Designing a nanobody against a Dyadobacter DUF2442 protein

A lysine stands on a strand of the target, a DUF2442 domain-containing protein from Dyadobacter, beside a patch of nonpolar side chains flanked by aspartates. The binder is a nanobody, numbered sequentially along its chain rather than by an antibody scheme. All structures and outcomes here come from computation, not experiment.

Target sequence: MIDIADDLDRMILDSGLQIRHFGFARDLDLALFILTNKRVITRSLSSFPDLKKAEDYDLDQYRISEMGIHWPELDVDISLRGLLQEEKVLTK

Starting binder: DVQLVESGGGLVQPGGSLRLSCAASGRIFSTNTMGWFRQAPGKEREFVVAITWTGDTLDAVSLEGRFTISRDNAKNTVYLQINSLRPEDTAVYYCASLGIVSPGEPFPPNLKSYWGQGTLVTVSS

A model of the two together, with the target as the first chain:
Amino acid sequence: MIDIADDLDRMILDSGLQIRHFGFARDLDLALFILTNKRVITRSLSSFPDLKKAEDYDLDQYRISEMGIHWPELDVDISLRGLLQEEKVLTK
Amino acid sequence: DVQLVESGGGLVQPGGSLRLSCAASGRIFSTNTMGWFRQAPGKEREFVVAITWTGDTLDAVSLEGRFTISRDNAKNTVYLQINSLRPEDTAVYYCASLGIVSPGEPFPPNLKSYWGQGTLVTVSS
Repeated sequence: MIDIADDLDRMILDSGLQIRHFGFARDLDLALFILTNKRVITRSLSSFPDLKKAEDYDLDQYRISEMGIHWPELDVDISLRGLLQEEKVLTK
Repeated sequence: DVQLVESGGGLVQPGGSLRLSCAASGRIFSTNTMGWFRQAPGKEREFVVAITWTGDTLDAVSLEGRFTISRDNAKNTVYLQINSLRPEDTAVYYCASLGIVSPGEPFPPNLKSYWGQGTLVTVSS
């Protein structure tokens, strides 16, 4: 059960927004996070050093949760809230 | 094998519109997701919009629905309609073929992509 603590967490819960897919392109240092509403968040792959240094096979081994995206073999967890907070300034 | 050639860039005023084209030559990747990316001066390349082979579209979170993608598979061409242009839309726009897509997925995780050379859009008052 998600413990809603602020407006961003509440917005995510109310909309049902989750990460659905992940894509990457090393030659362009790109990481793409595709959301359930068909929107896409773009980040540099270098901003996630543990992902950047991993082999392609390991990057394919991700799992999706209601809270974000996870690579258990790499011990990497990225929250949807964290991605949205960096993408936009929180408005209250 | 695959060549992507963008066209239609140019100088436009804020509030204007522009239609970019991307013609594919050589082999045709009719089962690929096609997309548009852009790169503003001094910034990293960012996703704008994509269209799957079934016609589903994907849009960047940072952009408002001012960008519309369409594809004409008979002409091996994708289009990007940009409306309500703003100065921050100034960038080189790149067409991309995002590889063969498994059913139910918009991209493979490893984006083994083909890219065009880009077309410059400049928005200034």

Each trial edits the best design so far, initially the starting binder, and is compared with it.

Trial 1. The binder's L111, in CDR3, rests against target G23, F24 and L32 and shares a backbone hydrogen bond with F24. Should I prioritize L111P when choosing which binders to make? Prediction: No, deprioritize it; binding falls sharply. No reliable pose emerges. Proline lacks a backbone NH and restricts the chain, so it may disrupt the pairing with F24 or distort the loop.

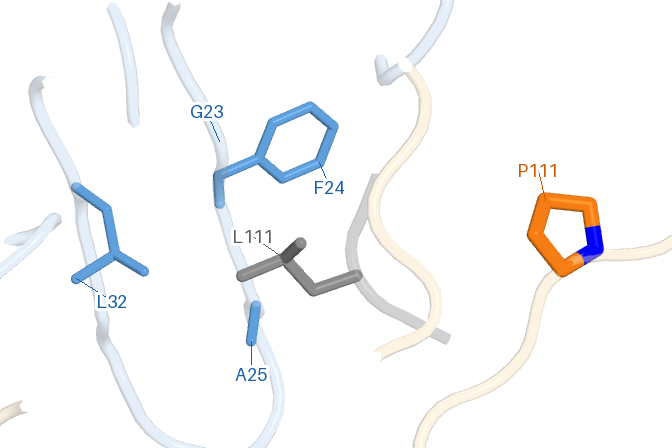
L111P on the earlier pose near target G23, F24, A25 and L32, with the old side chain gray, the new one orange and target residues blue. Dashes in these pictures mark polar contacts in a single prediction; the description keeps to bonds found in a majority of the models.

Trial 2. Binder F107, also in CDR3, lies against target L32 and I34. Does binding survive F107Y intact? Prediction: Yes, essentially intact. The tyrosine finds no lasting contact, and the binder shifts, bringing its L58 onto target I34 and V40. That packing may offset the loss. With no clear gain, the edit is not kept.

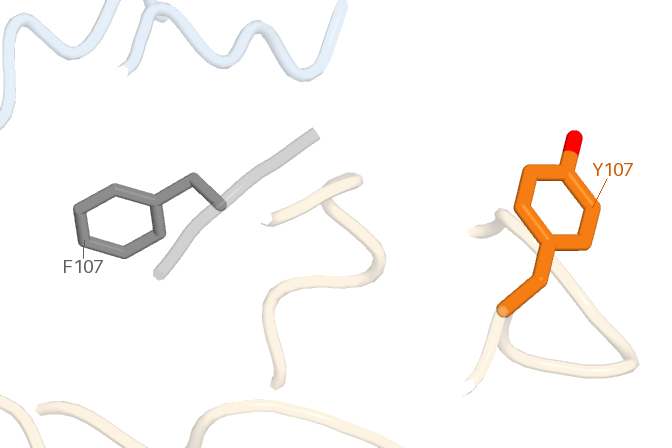
F107Y, with the old binder laid onto the new pose.

Trial 3. In the binder's CDR3, P109 and L111 pair with the backbone of target F24, P109 touches target D60, and N110 touches F24 and hydrogen-bonds to target D56. Is P109R/N110G/L111K likely to make the binder stickier toward the target? Prediction: No, likely less sticky. The pose moves, and none of the new residues holds a contact. Losing the grip around F24 is a plausible cause, but no single edit can be blamed.

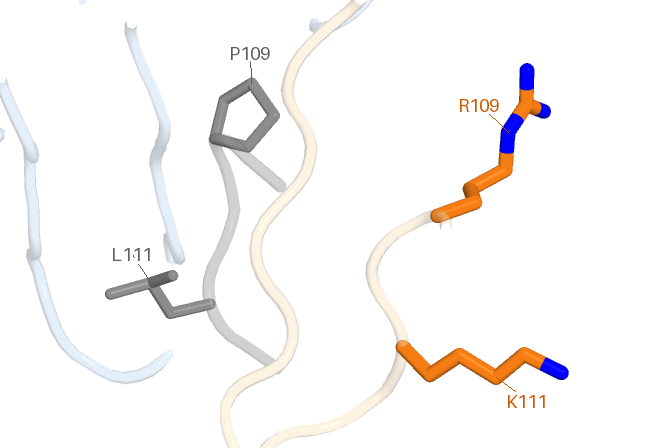
P109R and L111K, with the old binder laid onto the new pose.

Trial 4. Should I prioritize F107E, which replaces the binder's ring on target L32 and I34 with an acid? Prediction: No; binding falls. The glutamate has no stable partner, and in the shifted pose binder P109 loses its backbone bond to target F24. A negative charge probably suits neither the nonpolar patch nor the nearby target D56.

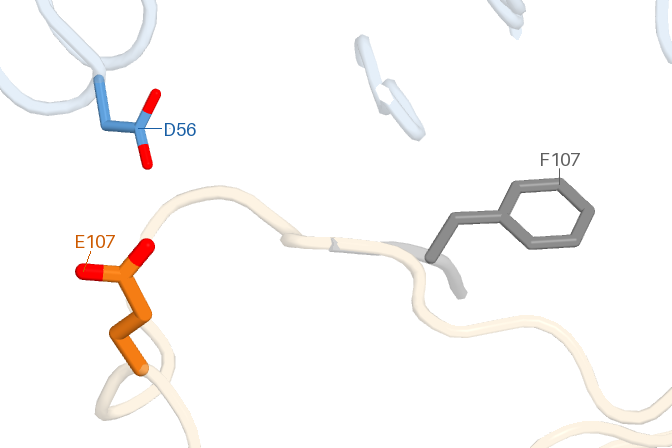
F107E near target D56, with the old binder laid onto the new pose.

Trial 5. Binder N110 sits against target F24 and hydrogen-bonds to target D56. Does binding survive N110W intact? Prediction: No, it weakens. The model cannot place the binder with confidence. Tryptophan may be too bulky to reproduce the small amide's fit.

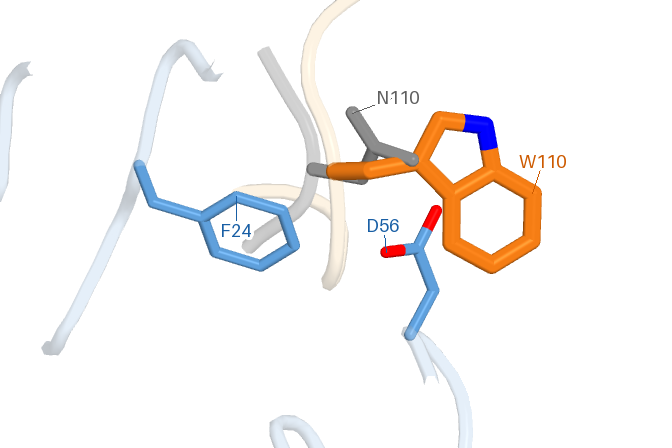
N110W beside target F24 and D56.

Trial 6. Binder L58, in CDR2, leans on target K38. Is L58W likely to make the binder stickier? Prediction: No, likely unchanged. The tryptophan keeps K38 and reaches target I34, so there seems to be room for it, but the added contact brings no clear benefit. Leucine stays.

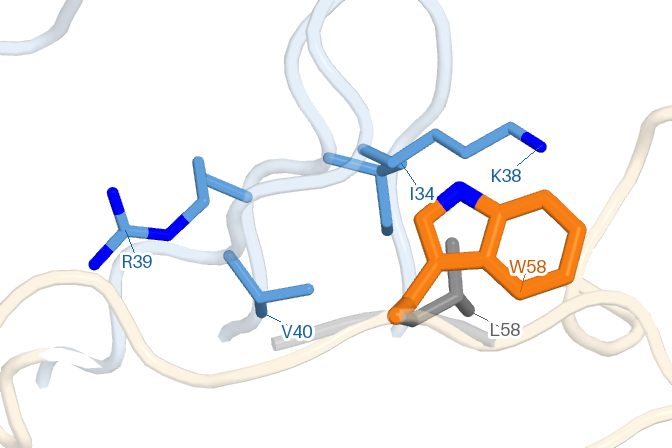
L58W beside target I34, K38, R39 and V40.

Trial 7. Should I prioritize N110G, which removes the binder side chain touching target F24 and D56? Prediction: No, deprioritize it; binding falls. The pose becomes uncertain. Since tryptophan also fares worse, this version of the loop may depend on asparagine's particular size and hydrogen bonding.

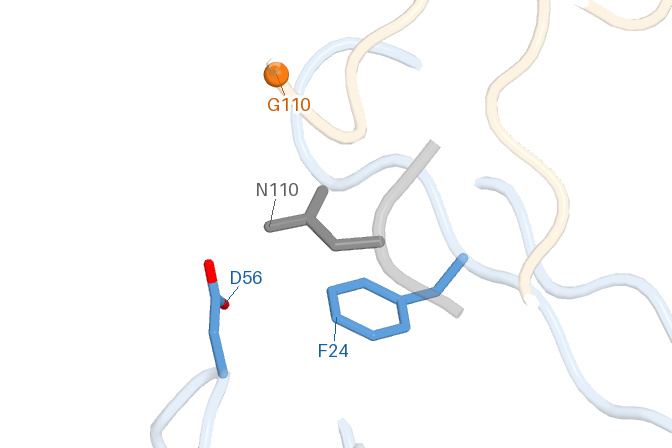
N110G on the earlier pose, near target F24 and D56.

Trial 8. The binder's own D56, in CDR2, forms a salt bridge with target K38. Does binding survive D56Q intact? Prediction: No, it weakens greatly. No dependable pose is found. Glutamine is longer and uncharged, which suggests that the charge pair helps anchor the binder.

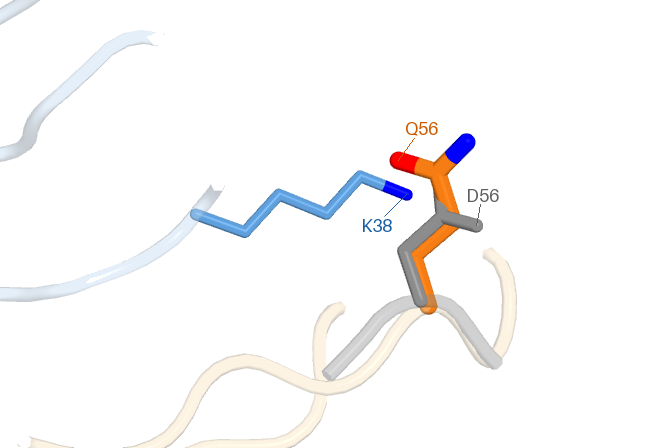
Binder D56Q on the earlier pose, near target K38.

Trial 9. Binder L58 touches target K38, while binder P106 meets target H21 and binder F107 covers target L32 and I34. Is L58V/P106R/F107L likely to make the binder stickier? Prediction: No, likely far less sticky. The complex has no trustworthy pose. Shrinking nonpolar side chains while removing a loop-stiffening proline could loosen both CDRs, though the effects cannot be separated.

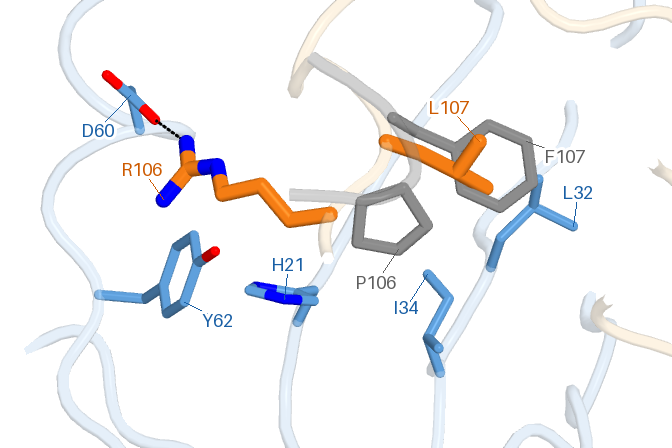
F107L and P106R near target H21, L32, I34, D60 and Y62.

Trial 10. Binder F107 lies on target L32 and I34, P109 engages target F24 and D60, and N110 engages target F24 and D56. Should I prioritize F107R/P109G/N110K? Prediction: Yes, prioritize it; binding rises. Yet none of the new residues makes a steady contact. The binder resettles, with its F47 on target T42, L58 on target V40 and P103 on target H21. Added positive charge may suit the acidic surroundings, and glycine may let the loop rearrange, but the contacts do not settle the cause or single out an edit. All three edits carry forward in the new best design so far.

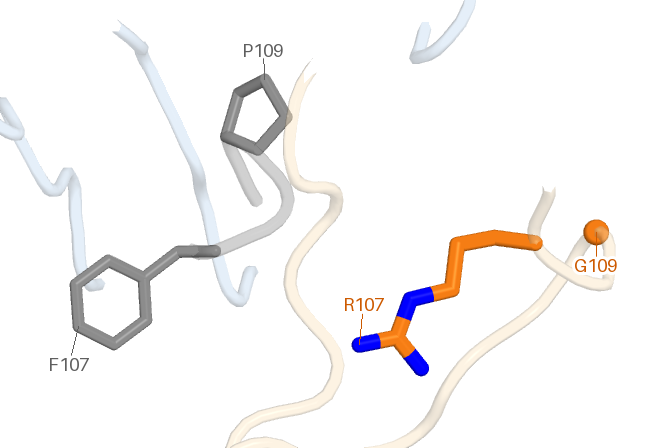
F107R and P109G, with the old binder laid onto the new pose.

Trial 11. Binder L58 now nestles against target I34, K38 and V40. In CDR3, G99 only grazes target F24, and L111 no longer has a regular partner. Does binding survive L58R/G99R/L111I intact? Prediction: No, it weakens severely. The binder cannot be placed reliably. Arginine at 58 might repel target K38, and arginine at 99 might crowd the loop, but neither is tested alone.

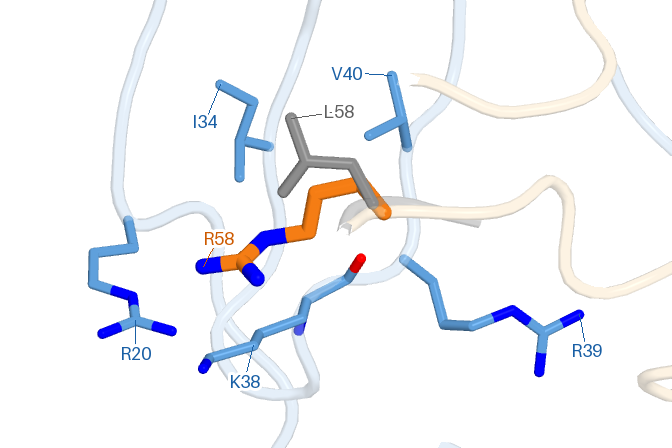
L58R on the earlier pose, near target R20, I34, K38, R39 and V40.

Trial 12. Is L58F, at the binder position touching target I34, K38 and V40, likely to make the binder stickier? Prediction: No, likely less sticky. The ring keeps I34 and K38 but misses V40, and the shifted binder loses backbone hydrogen bonds to target R39 and D27. Tryptophan was tolerated before CDR3 changed, so size alone is an unlikely explanation; leucine may simply fit the present pose better.

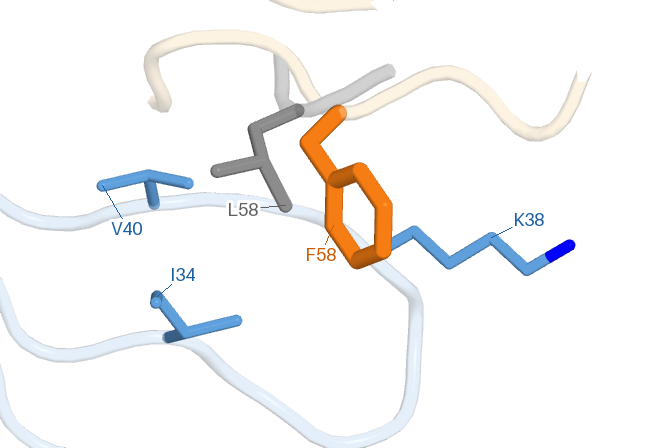
L58F beside target I34, K38 and V40.

Trial 13. Binder L98, at the base of CDR3, just brushes target L28, L30 and L32. Should I prioritize L98Y? Prediction: No; binding drops steeply. No convincing pose remains. Light contact need not mean spare room, and a rigid ring with a polar tip may fit poorly among these leucines.

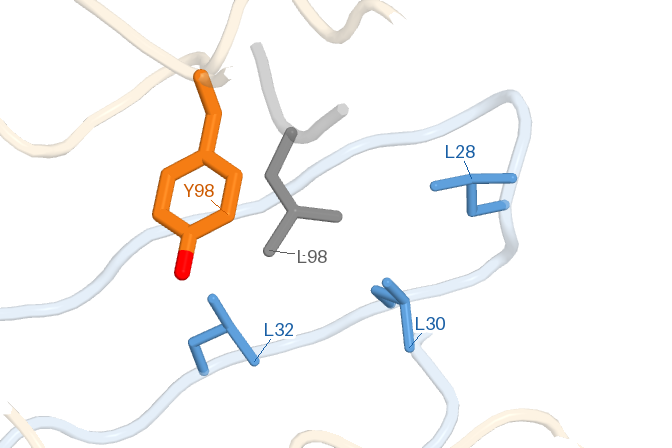
L98Y near target L28, L30 and L32.

Trial 14. Binder I100, in CDR3, presses against target F24. Does binding survive I100Q intact? Prediction: No, it weakens. Glutamine makes no lasting contact. As the pose moves, CDR3 finds other contacts, but binder L58 leaves target V40 and binder L63 loses its bond to target R39. A polar amide is probably a poor substitute on this nonpolar surface.

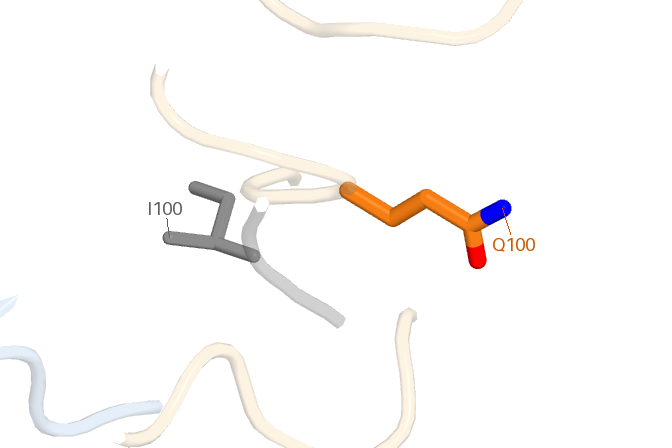
I100Q, with the old binder laid onto the new pose.

Trial 15. Binder K112, in CDR3, is only marginally in contact with target D27. Is K112L likely to make the binder stickier? Prediction: Yes, likely stickier. Leucine is just as peripheral, but binder R107 now rests against target D56. The benefit may be indirect, through the shape of the loop, since nothing at 112 itself explains it. The edit joins the best design so far.

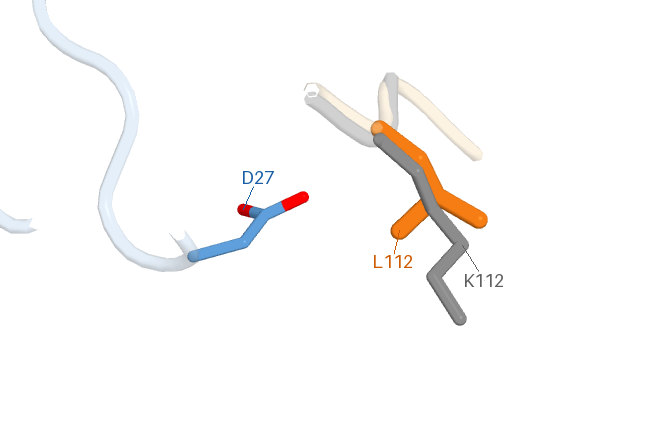
K112L near target D27.

Trial 16. Binder D59, in CDR2, pairs through its backbone with target K38 and V40. Should I prioritize D59L? Prediction: Yes, prioritize it; binding rises. The backbone bonds persist, and leucine adds packing against target R39. It probably lies along the nonpolar stem of the arginine, which can be a useful surface despite the charged tip. This edit is kept too.

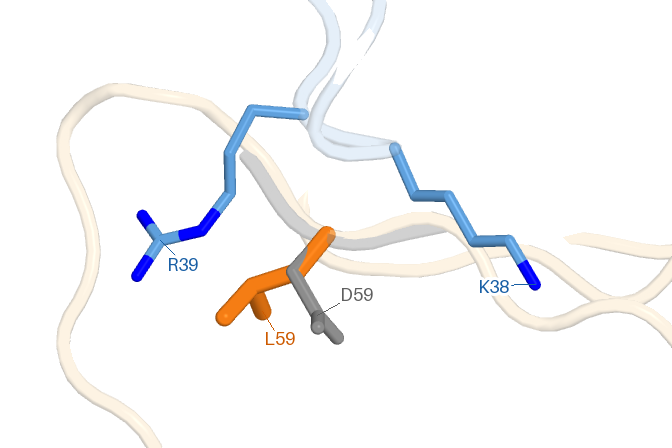
D59L beside target K38 and R39.

The best design overall is F107R/P109G/N110K/K112L/D59L, predicted to bind far better than the start and modelled with a confident interface.

Final binder: DVQLVESGGGLVQPGGSLRLSCAASGRIFSTNTMGWFRQAPGKEREFVVAITWTGDTLLAVSLEGRFTISRDNAKNTVYLQINSLRPEDTAVYYCASLGIVSPGEPRPGKLLSYWGQGTLVTVSS

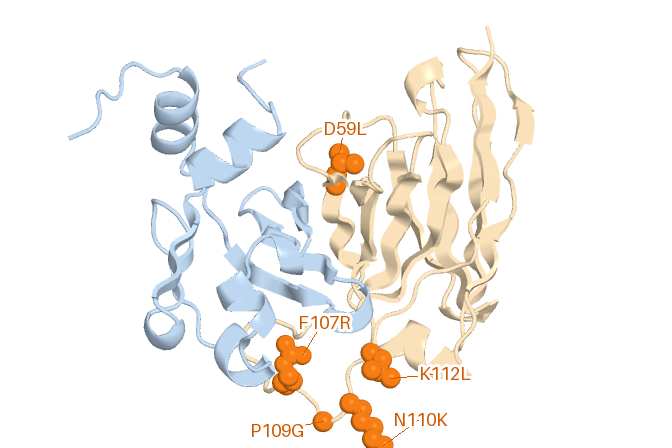
The whole final complex, with the target pale blue, the binder pale orange and the side chains that differ from the start as orange spheres.

The predictions favor a binder that holds the target's strand from K38 to V40. Binder positions 59 to 61 and 63 supply backbone hydrogen bonds there. Around them, the preferred side chains are an aspartate at 56 to pair with target K38, a leucine at 58 against target I34, K38 and V40, and a leucine at 59 along target R39.

The target's nonpolar patch appears to want nonpolar partners. In the final model, binder F37 meets target L30, W115 meets L28 and L30, F47 meets V40 and T42, and I100 meets L32. At the acidic edge, binder R107 ends up against target F24 and D56 and forms a salt bridge with target D60, although arginine was only introduced together with G109 and K110. Leucine is favored over lysine at binder 112.

On the binder, the predictions argue against removing the charge at 56, or placing glutamate at 107, glutamine at 100, tyrosine at 98 or phenylalanine at 58 in the later pose. In the starting loop, they also disfavor proline at 111 and glycine or tryptophan at 110.